The target is a DNA breaking-rejoining protein from Acinetobacter baumannii.

Target sequence: MVYVALQVLLCRSSQTTLTGKFQGYDDVRYRVFAKSGQILKFNINSYGNLAYINIFAPGQKPGKDKPLFVGSTVGFSGEVTLPVDGDYIVQVYQMKKSAQRNRAVSFNLDLQILDNKK

Starting nanobody (both chains are numbered sequentially): EVQLVESGGGLVQPGGSLRLSCAASDYISRFVMIGWYRQAPGKGREFVAAISALDAPTYADSVKGRFTISRDNSKNTVYLQMNSLRAEDTAVYYCAAPEDPYDDDYYWGQGTQVTVSS

Predicted complex (target, then binder):
Amino acid sequence: MVYVALQVLLCRSSQTTLTGKFQGYDDVRYRVFAKSGQILKFNINSYGNLAYINIFAPGQKPGKDKPLFVGSTVGFSGEVTLPVDGDYIVQVYQMKKSAQRNRAVSFNLDLQILDNKK
Amino acid sequence: EVQLVESGGGLVQPGGSLRLSCAASDYISRFVMIGWYRQAPGKGREFVAAISALDAPTYADSVKGRFTISRDNSKNTVYLQMNSLRAEDTAVYYCAAPEDPYDDDYYWGQGTQVTVSS
Repeated sequence: MVYVALQVLLCRSSQTTLTGKFQGYDDVRYRVFAKSGQILKFNINSYGNLAYINIFAPGQKPGKDKPLFVGSTVGFSGEVTLPVDGDYIVQVYQMKKSAQRNRAVSFNLDLQILDNKK
Repeated sequence: EVQLVESGGGLVQPGGSLRLSCAASDYISRFVMIGWYRQAPGKGREFVAAISALDAPTYADSVKGRFTISRDNSKNTVYLQMNSLRAEDTAVYYCAAPEDPYDDDYYWGQGTQVTVSS
């Protein structure tokens, strides 16, 4: 299990592009701080469209807890309203069919935090 | 095995409204997310909307502001309220949910036809 912790900038709007690689059932994890009501906007690209994200609430861990957001349900881009203050885990992974074939994945992940105050 | 059954489709004029229902044979609270998808003739299936167990909705850009997803756990039902319907919304609508957040296999309903025509 590869663990990469990055903190996305906290402002009214901040954006970063993250890159990574993994293979098989491995994943890459990012720590993202957000406040309640903020929106996480994501866009993930990978060769062969293998990479998806899940989002875990503060205090929840992949493999032990259910995610609060399942990216495969939505696709490769979307928005998630974040319900509480804290450090979220954004997990980059591949689905079971490609993981069991030990596929190597290279990805780009764009993340943006937006304020939802209007 | 969980069964999902869609209902509420029909023929409607442009600008009209329909409310779709997705009834589950088991507690819908077991699913992290439940989604609506649609498939027009000759096209691939596309994401429409999803709702999490925390009642957090996500929408495709093409339906934002017009469609509203909701759920009623006491009735084991997810709803899609479709307003301001357009000809491009014509499709078979499916509800679906993953058994496991990492598994490519989803439970799918049989679909309900929505036709938007003069």

All structures and outcomes here are computed predictions, not laboratory measurements.

What does S52→L + D105→Y do to the starting nanobody? The candidate is expected to be a weaker binder. In CDR2, L52 rests against target F69, where serine only grazed target L68. In CDR3, Y105 loses aspartate's faint contact with target K97. Binder D61 also ends up near target E79, a pairing of like charges that may contribute.

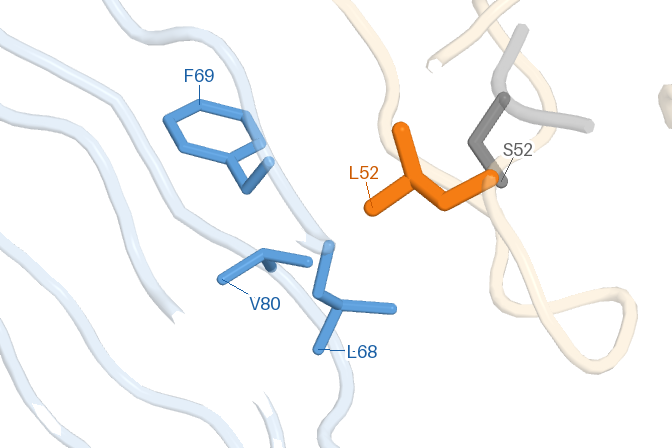
S52→L beside target L68 and F69, with the old side chain gray, the new one orange and target residues blue. Throughout, dashed lines are the polar contacts of just the one model drawn; the text follows the consensus of the predictions, so the two can differ.

How does T58→E + Y106→W fare? It is less likely to bind, by the model. CDR2 position 58 moves from target V74 to F69. In CDR3, tryptophan still lies against target S72 and T73 but lacks tyrosine's hydrogen bonds to them, a possible cost.

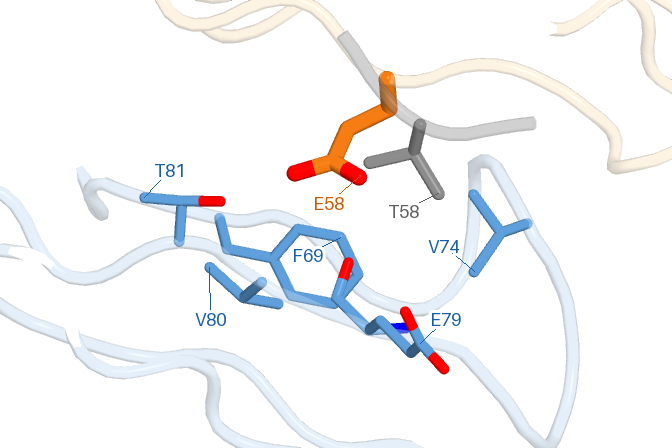
T58→E with target F69, V74 and E79.

What about V32→L + D103→Y? A weaker binder is predicted. V32 in CDR1 nestles among target K66, P67, L68 and V70, whereas the longer leucine finds no lasting contact. Y103 touches target K96 but, being uncharged, cannot keep aspartate's salt bridge.

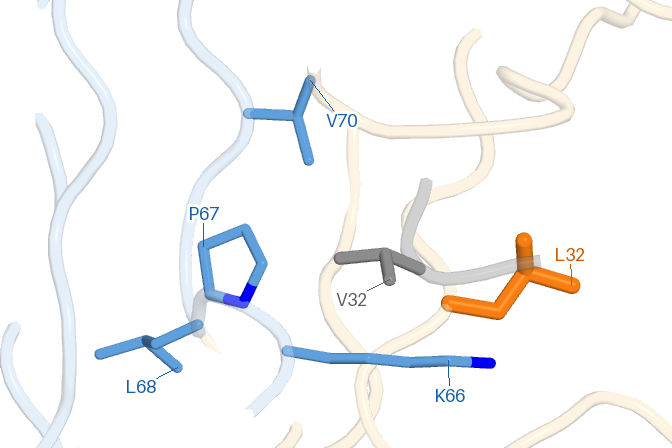
V32→L with target K66, P67, L68 and V70.

What follows from A53→S + D105→Y? This candidate is more likely to bind, by the model, and becomes the parent sequence. The contacts do not explain why: CDR2 position 53 has no steady partner before or after, and position 105 merely stops brushing target K97.

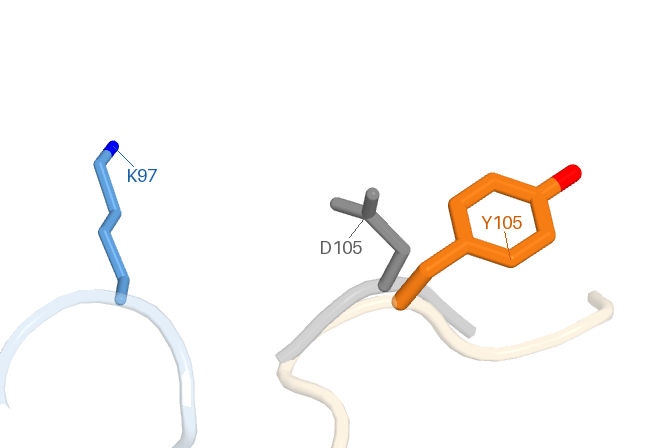
D105→Y near target K97.

How does M33→W + P98→A compare with that parent sequence? It is expected to be a stronger binder, and both substitutions carry forward. W33 in CDR1 keeps methionine's contacts with target V70 and T73 but not F69, while A98 in CDR3 gives up proline's light touch on V70 and T73. Binder S52 now hydrogen-bonds to the backbone of target L68, and binder A56 leans on that residue. CDR2 may be better seated, though neither substitution can be credited alone.

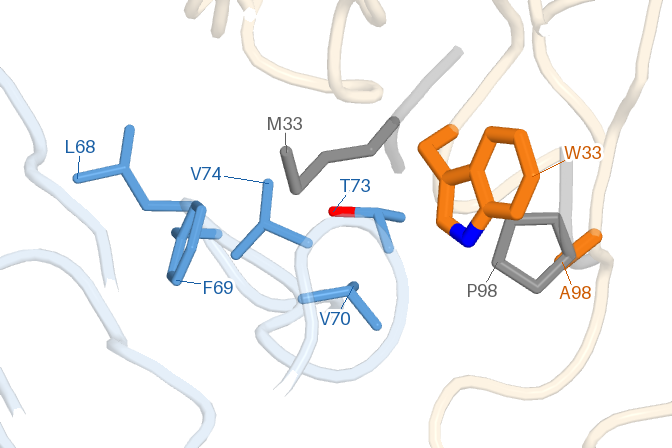
M33→W + P98→A with target L68, F69, V70 and T73.

What happens with V32→F + Y102→F? The candidate is far less likely to bind, by the model, which cannot place it reliably. In the parent sequence, V32 meets target K66 and V70, while Y102 in CDR3 lies against target Q91 and Y93 and hydrogen-bonds to Q91. Added bulk at 32 or the missing hydroxyl at 102 could be responsible, but the new contacts are unknown.

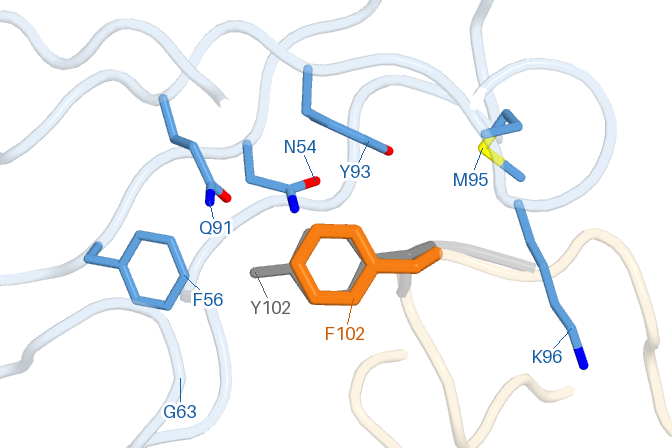
Y102→F with target Q91, Y93 and K96.

Where does T58→S + Y105→D lead? It gives a stronger predicted binder and the new parent sequence. Threonine sat against target F69, and the smaller serine only skims F69 and V74. Position 105 returns to aspartate, with no steady contact either way. These contacts offer no clear reason for the gain.

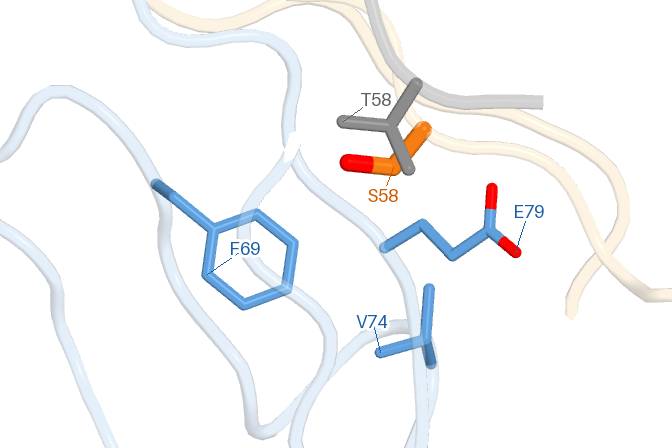
T58→S with target F69, V74 and E79.

What is the effect of S53→T + Y106→H? The model makes this candidate less likely to bind. T53 presses on target K66, which serine only brushed, and H106 loses what is by now just a faint tyrosine contact with target S72. Binder Y37 and D104 gain hydrogen bonds to the target backbone, so the decline is not readily explained.

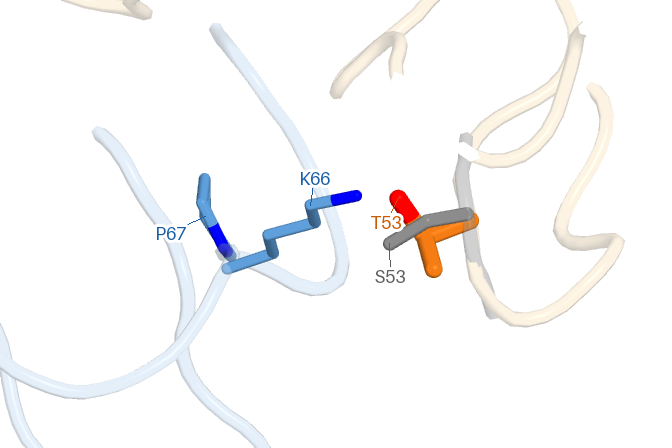
S53→T with target K66 and P67.

How does L54→F + Y102→L turn out? A much weaker binder is expected. In CDR2, phenylalanine keeps leucine's contact with target L68 and spreads to A57, Q60 and P67. L102 retains target Y93 and the backbone hydrogen bond with target K96, but loses Q91 entirely. Leucine has no polar group to offer that glutamine's amide, which may account for part of the drop.

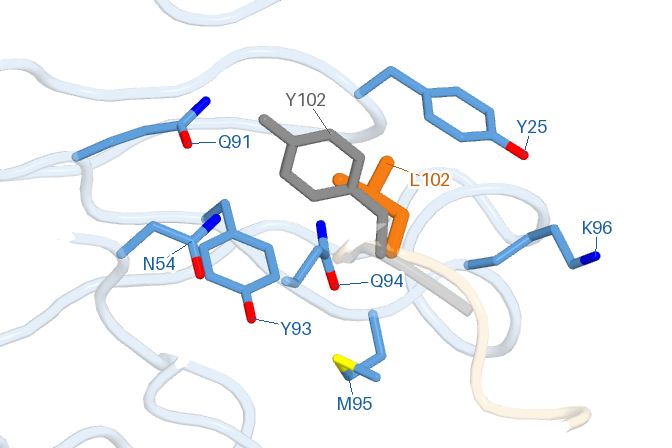
Y102→L with target Q91, Y93 and K96.

What comes of V32→M + S52→I? This candidate is much less likely to bind, by the model. M32 keeps target K66 and P67 but lets go of V70. I52 reaches target F69 and V70, yet has no hydroxyl to replace serine's bond to the L68 backbone, and binder A56 leaves L68 too. The new hydrophobic contacts apparently do not repay these losses.

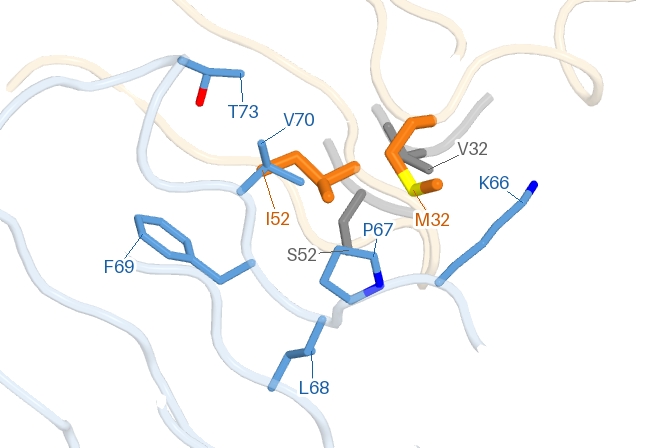
V32→M + S52→I with the target stretch from K66 to V70.

What does P101→S + Y106→N do? Predicted binding is about unchanged, and the parent sequence stays. In CDR3, S101 gives up proline's contact with target P67, keeps V70, and hydrogen-bonds to target N54 and, through its backbone, Y93. N106 loses the light touch on target S72. Polar gains may roughly offset lost packing.

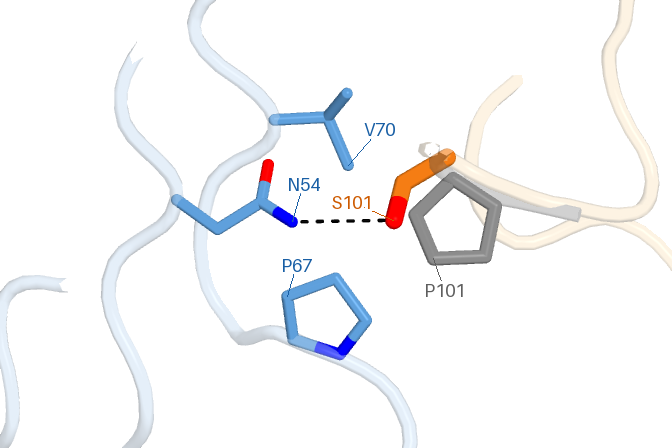
P101→S with target N54, P67 and V70.

How does the parent sequence respond to S53→D + L54→I? The result is expected to be a weaker binder. D53 forms a salt bridge with target K66, which serine only grazed, and I54 meets target L68 as leucine did. Binder V32, however, slips off target P67. An added charge pair evidently does not guarantee a better prediction.

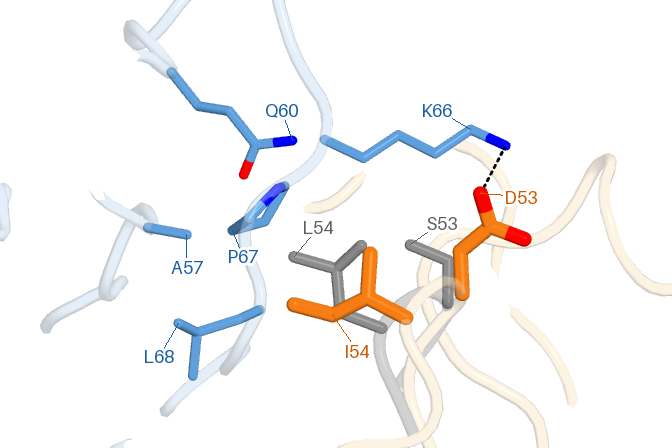
S53→D + L54→I with target K66, P67 and L68.

What happens with L54→V + D104→V? The likelihood of binding falls sharply in the model. V54 still reaches target L68, but V104 in CDR3 trades a salt bridge with target K97 for a glancing contact with M95. The nanobody shifts, taking its V32 off target P67 and its A56 off target L68. The lost charge, the shorter side chain at 54, or both may unseat it.

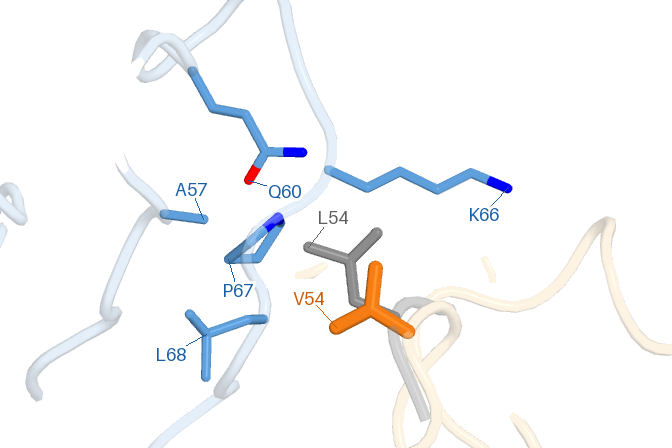
L54→V with target P67 and L68.

What about R30→M + D103→A? This is predicted to be a weaker binder. CDR1 position 30 only skims target K66 with either side chain. A103 loses aspartate's packing and salt bridge with target K96, making that the likelier cause, in keeping with the earlier candidate carrying D103→Y.

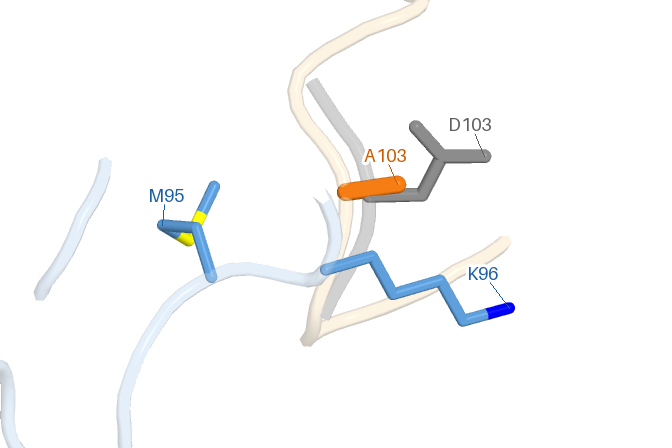
D103→A with target M95 and K96.

How does P101→G + Y102→T fare? It is far less likely to bind, by the model. G101 makes a backbone hydrogen bond to target Y93 but has no side chain to cover target P67 and V70. T102 keeps Y93 and the backbone bond with target K96, yet misses Q91. Since threonine also has a hydroxyl, tyrosine's reach may matter as well as its polarity.

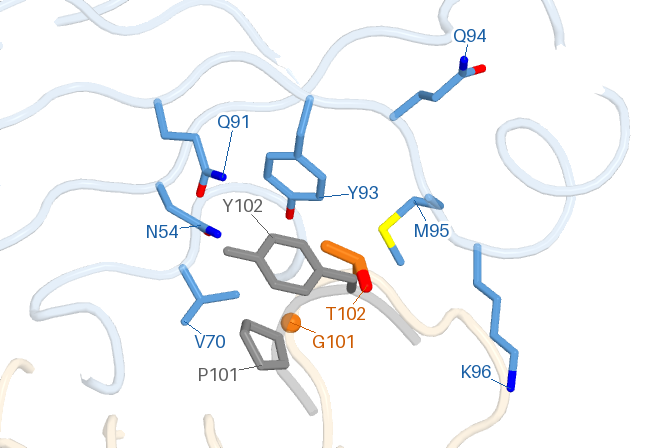
P101→G + Y102→T with target V70, Q91, Y93 and K96.

What results from L54→F + Y59→N? The candidate is expected to be a much weaker binder. F54 extends beyond target L68 to Q60, K66 and P67, while N59 in CDR2 loses only tyrosine's faint contact with target V74. Both candidates carrying F54 fall steeply, suggesting that the ring suits this site poorly despite touching more of it.

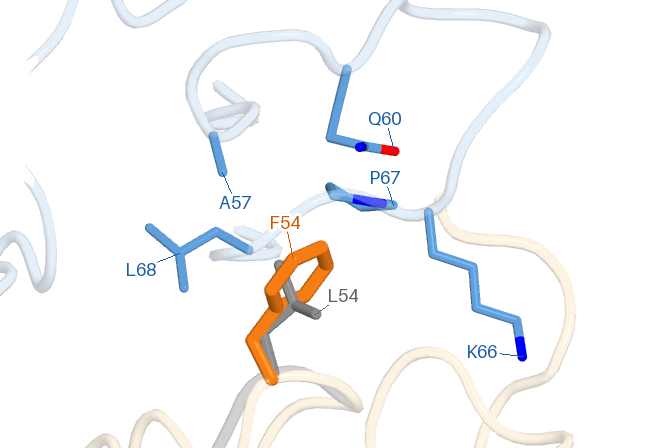
L54→F with target Q60, K66, P67 and L68.

The best design overall differs from the start by M33→W + A53→S + T58→S + P98→A. It is far more likely to bind, by the model, and its interface is predicted with confidence.

Final sequence: EVQLVESGGGLVQPGGSLRLSCAASDYISRFVWIGWYRQAPGKGREFVAAISSLDAPSYADSVKGRFTISRDNSKNTVYLQMNSLRAEDTAVYYCAAAEDPYDDDYYWGQGTQVTVSS

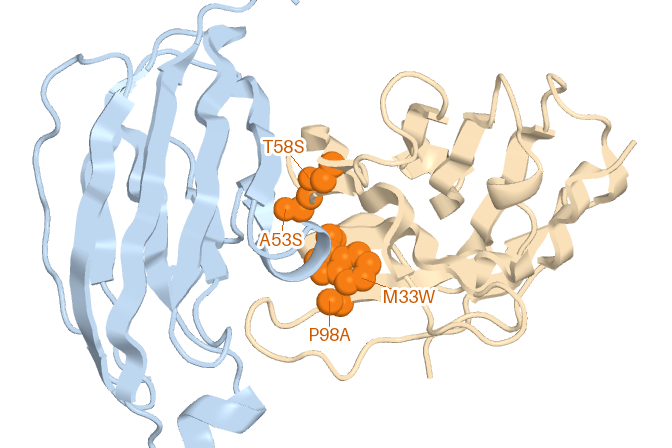
The whole final complex, with the target pale blue, the binder pale orange and side chains that differ from the start as orange spheres.

What does this target want from a binder? Since substitutions came in pairs, preferences at single positions are inferences. In CDR3, the predictions favor tyrosine at 102, long enough to lie along target Y93 and polar enough to bond with target Q91. They also favor acidic side chains facing the target's lysines: D100 and D103 for K96, and D104 for K97.

Along the target stretch from K66 to V74, they favor closely fitted hydrophobic side chains: V32 against P67 and V70, W33 against V70 and T73, framework F47 against T73 and V74, and L54 and A56 against L68. Binder P101 also covers target P67 and V70, although serine appears tolerable there. Small polar serines suit binder positions 52, 53 and 58, with S52 bonding to the target backbone.

The predictions discourage enlarging binder V32, making S52 hydrophobic, replacing L54 or Y102, and removing the charge at 103 or 104. Extra contacts alone do not signal stronger predicted binding.